The target was an HTH LytTR-type domain-containing protein from Enterococcus.

Target sequence: MHINFTWVKEKAINEIDIFANPENEARLLHIEKQLQQEQELLAIDPKNNRSVKLSLNQILSFETLGHLVKVTLLDQKSYILQKRLKELTALESQNFYRINNSQILNLNCIQSFQLGEHARLEVHTQTASIYVVSRHYAKNIKEKLSCSNN

Starting nanobody, numbered sequentially rather than by an antibody scheme: QVQLQESGGGLVQAGGSLRLSCAASGRTFSDYVMGWFRKAPGKEREFVAAISRSGGYTYYADSVKGRFAFSRDNAKNTVYLQMNSLKPEDTAVYYCVANNRNSIEVYRAEYYDYWGQGTQVTVSS

All structures and binding outcomes described here were computed, not measured.

The first variant carried I104V in CDR3, which the model predicted would strengthen the interface. Both isoleucine and valine formed a backbone hydrogen bond with target Ile130 and rested against it, so the contacts did not explain the gain. Valine, also β-branched but one carbon smaller, may have fitted more easily beside the target strand. This variant became the baseline.

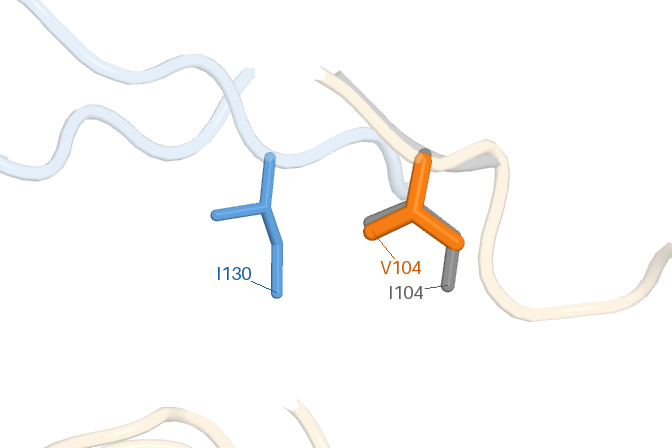
I104V beside target Ile130, with the old side chain in gray, the new one in orange and the target in blue. Dashes in these pictures mark polar contacts in a single prediction; some don't hold up in repeat predictions, and the text doesn't count them.

The predicted effect of Y57F with E110D on binding was neutral. In CDR2, removing the hydroxyl of Tyr57 cost a hydrogen bond to target Ser112, but the ring still lay against target Ser112 and His124 and now met Gln114 as well. Binder Asn102 gained a hydrogen bond to target Ser102, while neither acid at CDR3 position 110 made lasting contact. The baseline was retained.

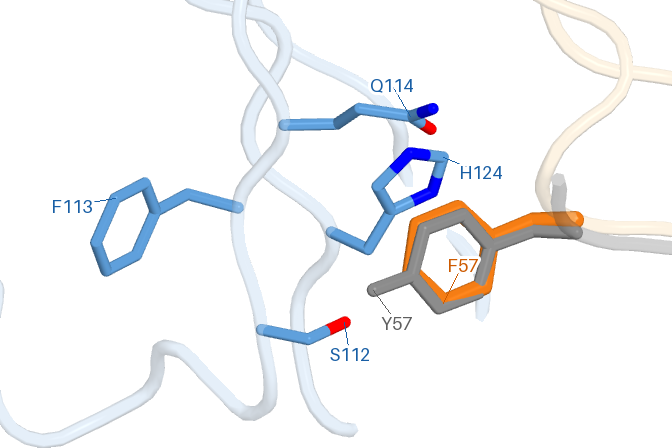
Y57F with target Ser112, Phe113, Gln114 and His124.

When E105Q and V106L were applied to CDR3, binding was expected to stay about the same. Gln105 touched target Gln76 as glutamate had, and Leu106 preserved the backbone bond to target Ala128 and the packing against Ala128 and Ile130. Binder Tyr59 lost contact with those last two residues, perhaps displaced by the longer leucine. Neither mutation was carried forward.

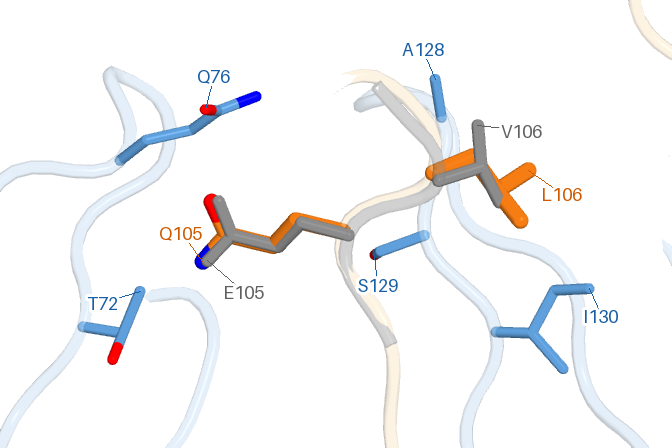
E105Q and V106L near target Gln76, Ala128 and Ile130.

For R101P, N102T and Y111H together, the forecast was much weaker binding. Pro101, like arginine, only grazed target Val132, while Thr102 kept the backbone bond to that residue and added a hydrogen bond to target Gln103. His111 lost a marginal contact with target Lys70, and binder Tyr107 left target Ala128. These small changes hardly accounted for the drop. Proline may have constrained CDR3 unfavorably, but its effect was not isolated, and all three mutations were discarded.

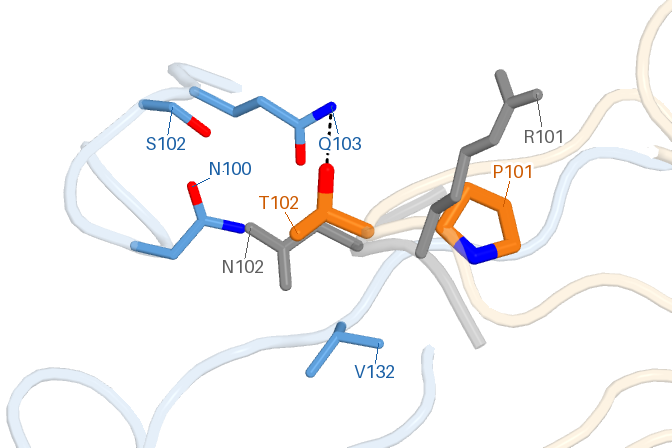
R101P and N102T with target Asn100, Ser102, Gln103 and Val132.

According to the model, G56S in CDR2 left the interface about as strong as before. Serine, like glycine, only brushed target Gln114, so its hydroxyl found no steady partner on the target. Binder Asn102 picked up a contact with target Asn100, but the baseline stood.

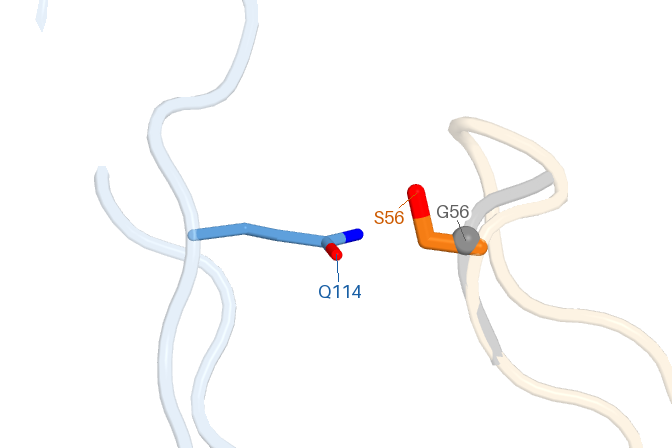
G56S beside target Gln114.

The computed effect of R53W, R101I and V104G was severely detrimental. In the baseline, Arg53 of CDR2 formed a salt bridge with target Glu122, Arg101 skimmed target Val132, and Val104 paired with target Ile130. The variant could not be placed reliably, so its contacts were unknown, and it was dropped. One plausible cause was Gly104, which offered no side chain for packing and would have loosened the loop.

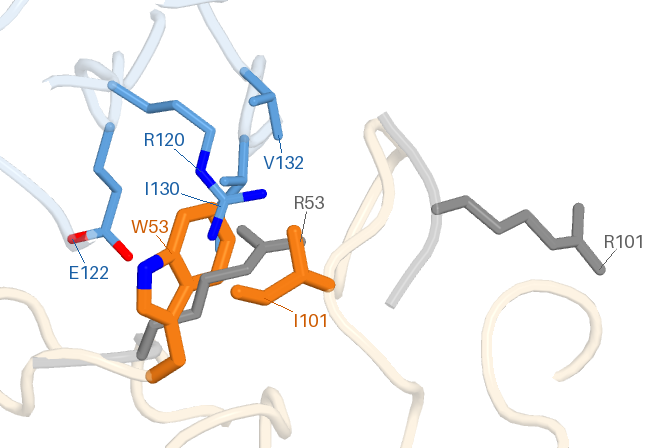
R53W and R101I with target Arg120, Glu122, Ile130 and Val132.

With S54P, S103Y and Y111F introduced, the interface was expected to weaken greatly. Binder Ser54 and Ser103 had hydrogen-bonded to target Gln114 and Gln103, respectively. Their replacements offered only packing, Pro54 against target Gln114 and Tyr103 against target Ser129 and Tyr131, while Phe111 lost the faint contact with target Lys70. New bonds from binder Ser52 and Gly55 to target Gln114 apparently did not compensate. The baseline was kept.

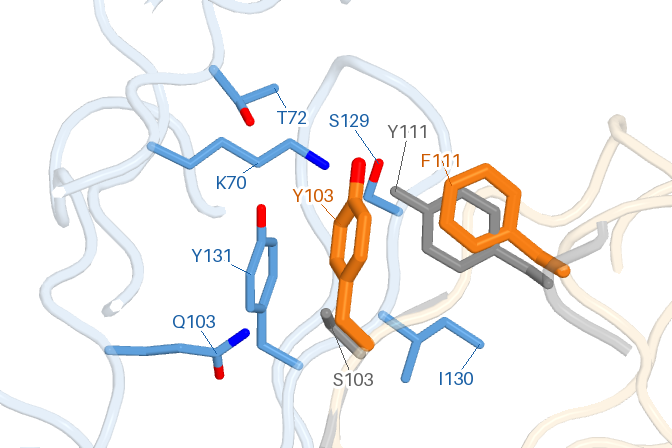
S103Y and Y111F near target Lys70, Gln103, Ser129 and Tyr131.

The estimate for D31A, Y107V and Y111I was a large loss of binding. Asp31 in CDR1 had sat near the like-charged target Glu117, so alanine might have relieved repulsion, although in the starting design this aspartate had also formed a salt bridge with target Arg120. Tyr107 had leaned on target Ala128, and Tyr111 had just reached target Lys70. No dependable complex emerged to show which change mattered, and the set was rejected.

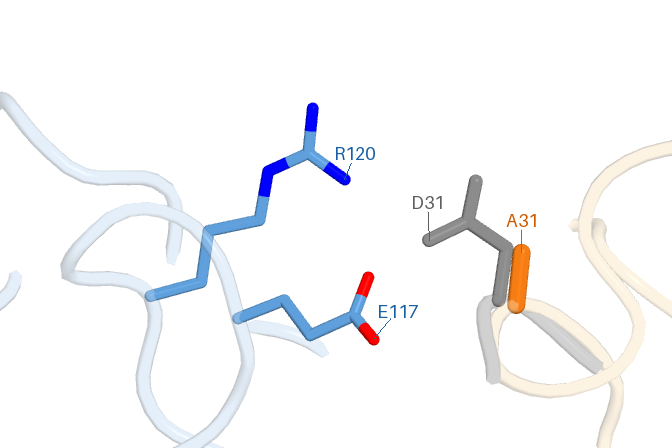
D31A with target Glu117 and Arg120.

The model indicated that Y57F alone left binding essentially intact. The hydrogen bond to target Ser112 again disappeared, while the ring extended its packing from target Ser112 and His124 to Phe113 and Gln114. Binder Asn102 again bonded to target Ser102. The hydroxyl thus seemed dispensable, but with no advantage in removing it, the baseline kept tyrosine.

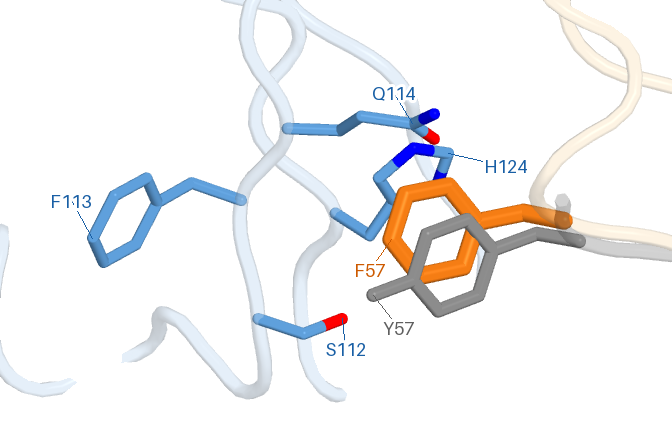
Y57F among target Ser112, Phe113, Gln114 and His124.

The modelled effect of R53W alone was neutral. Tryptophan gave up the salt bridge with target Glu122 but stayed against it and spread over target Ile130, Tyr131 and Val132. Binder Ser52 and Ser54 now supplied hydrogen bonds to the glutamate. Broader packing and substitute polar partners plausibly balanced the lost charge pair. Arg53 remained in the baseline.

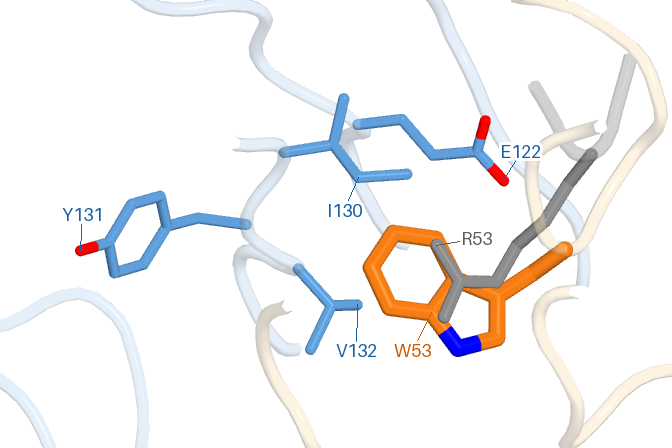
R53W with target Glu122, Ile130, Tyr131 and Val132.

When T28L, R53L and Y59F were combined, predicted binding fell sharply. Position 28 in CDR1 made no lasting contact before or after. Leu53 touched target Glu122 and Val132 without a salt bridge, and binder Ser52 and Ser54 again bonded to the glutamate. Phe59 still packed against the target but could not hydrogen-bond to its His124, and binder Val104 no longer packed against target Ile130. The losses may have accumulated, with leucine covering less surface than tryptophan had. None of these mutations was kept.

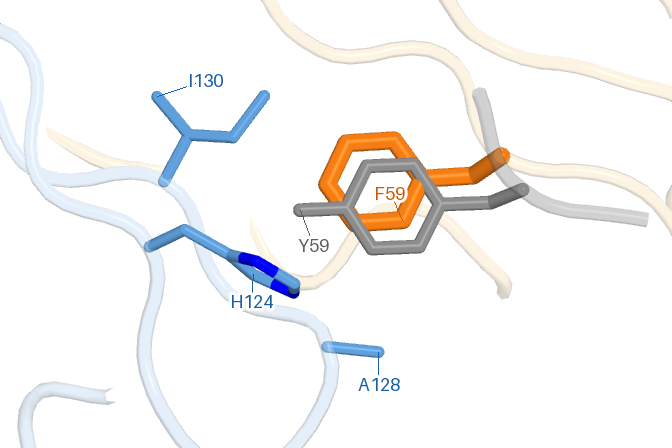
Y59F beside target His124, Ala128 and Ile130.

For R53W paired with G56S, the expectation was little change in binding. Trp53 repeated its exchange of a salt bridge for wider packing. Ser56 made firmer contact with target Gln114 and bonded to the backbone of target Leu115, while binder Ser54 switched its hydrogen bonding from target Gln114 to Glu122. Gains and losses seemed to cancel, and the baseline held.

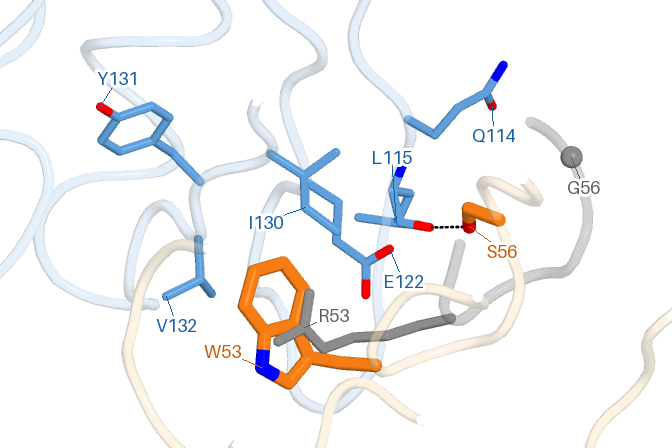
R53W and G56S with target Gln114, Leu115, Glu122 and Ile130 to Val132.

The model predicted that R53Y, N102Y and V104L together would severely weaken the interface. They replaced the salt-bridge partner of target Glu122 and the CDR3 residues whose backbones paired with target Val132 and Ile130. Larger side chains might have crowded this pairing, but no trustworthy structure was available to confirm it, and the mutations were discarded.

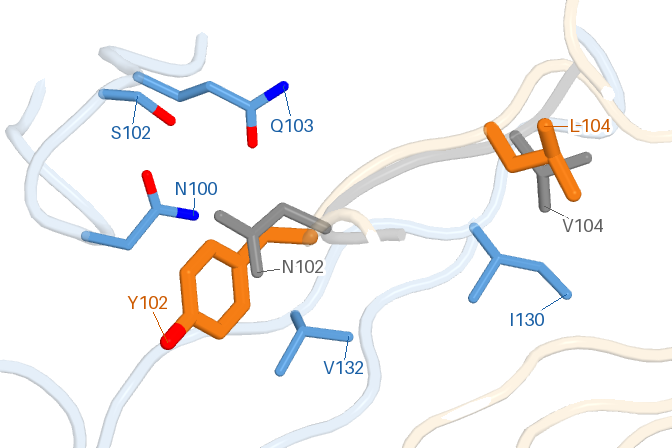
N102Y and V104L near target Asn100, Gln103, Ile130 and Val132.

The computed effect of G56S, E105Q and Y107T on binding was favorable. Ser56 now hydrogen-bonded to target Gln114. Gln105 kept its contact with target Gln76, reached target Ala128 and bonded to the backbone of target Thr127, whereas binder Thr107 largely withdrew from target Ala128. Removing the bulky tyrosine may have made room for glutamine, whose amide can donate hydrogen bonds as a carboxylate cannot. Because Y107T was not tried alone, the credit belonged to the set, and all three joined I104V in the baseline.

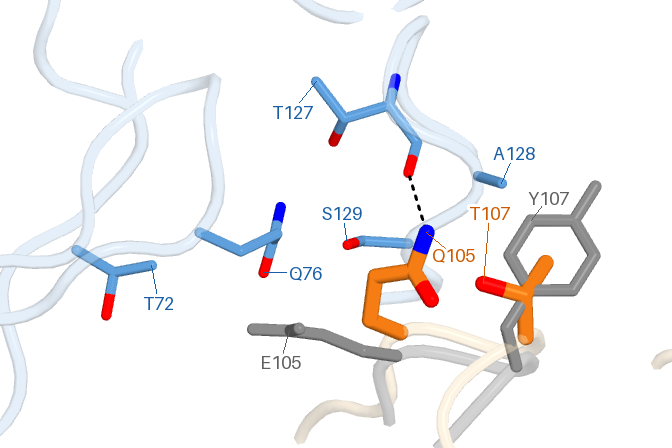
E105Q and Y107T with target Gln76, Thr127 and Ala128.

When N102Y was added to this new baseline, binding was expected to weaken. Tyrosine kept the backbone bond to target Val132 and added packing against target Asn100 and Val132, so the contacts did not explain the decline. Asn102 was retained.

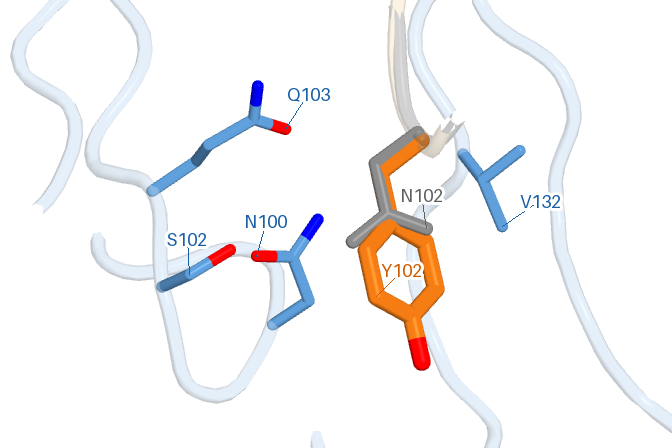
N102Y with target Asn100, Ser102, Gln103 and Val132.

The forecast for V106L with E110D was stronger binding. Leu106 made the same contacts as valine with target Ala128 and Ile130, and position 110 stayed out of steady contact. Binder Tyr57 shifted from target Ser112 to Ile130, Gln105 gained a bond to target Tyr131, and Tyr59 lost its bond to target His124. Both mutations had appeared in neutral variants, suggesting that the benefit depended on context. Both joined the baseline.

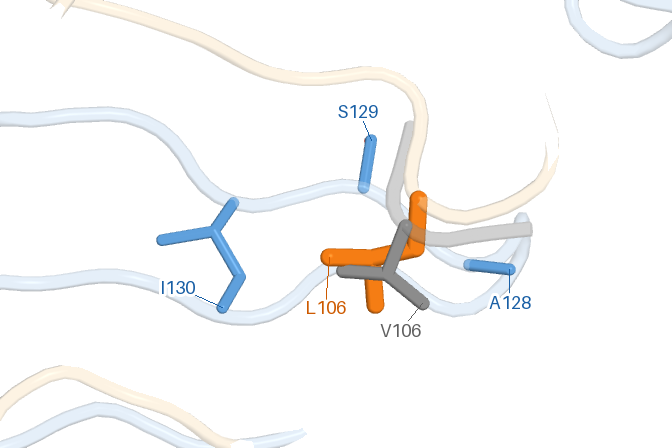
V106L beside target Ala128, Ser129 and Ile130.

In the model, S103F greatly weakened the interface. Phenylalanine lay against target Ser129 and Tyr131 but lost serine's hydrogen bond to target Gln103, and binder Gln105 moved its bond from target Tyr131 back to Thr127. As with the variant containing S103Y, an aromatic ring seemed a poor substitute for a small polar side chain. Ser103 stayed.

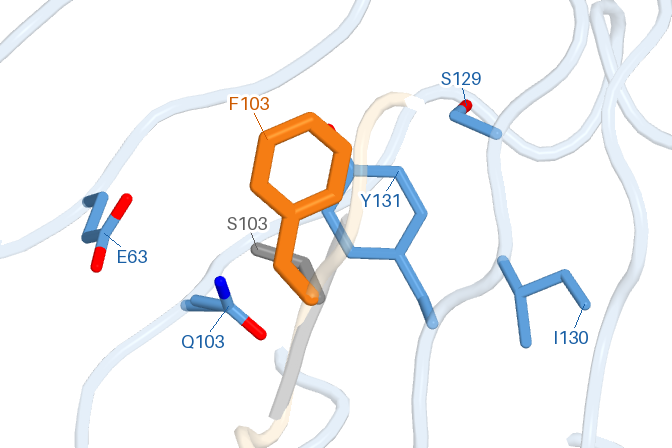
S103F with target Glu63, Gln103, Ser129 and Tyr131.

The best design carried G56S, I104V, E105Q, V106L, Y107T and E110D. Its interface was modelled with confidence, and its predicted binding was far better than that of the starting nanobody.

Final sequence: QVQLQESGGGLVQAGGSLRLSCAASGRTFSDYVMGWFRKAPGKEREFVAAISRSGSYTYYADSVKGRFAFSRDNAKNTVYLQMNSLKPEDTAVYYCVANNRNSVQLTRADYYDYWGQGTQVTVSS

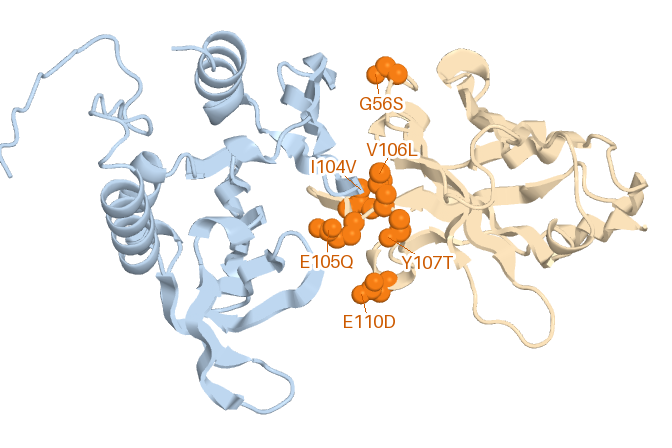
The final complex, with the target in pale blue, the binder in pale orange and the mutated side chains as orange spheres.

The predictions favored a binder whose CDR3 backbone at positions 102, 104 and 106 paired with target Val132, Ile130 and Ala128. The preferred side chains were a compact Asn102, a small polar Ser103, aliphatic Val104 and Leu106, and a hydrogen-bonding Gln105, the last two adopted only in combinations. Around this core, binder Val33 and the aromatic rings at 57 and 59 supplied packing, and Ser54 and Ser56 bonded to target Gln114. Binder Ser30, Asp31 and Arg53 engaged target Glu117, Arg120 and Glu122, respectively, with tryptophan tolerated at 53. The predictions argued against aromatic residues at 102 and 103 and, less certainly because they were tried only alongside other mutations, against proline at 54 or 101 and glycine or leucine at 104.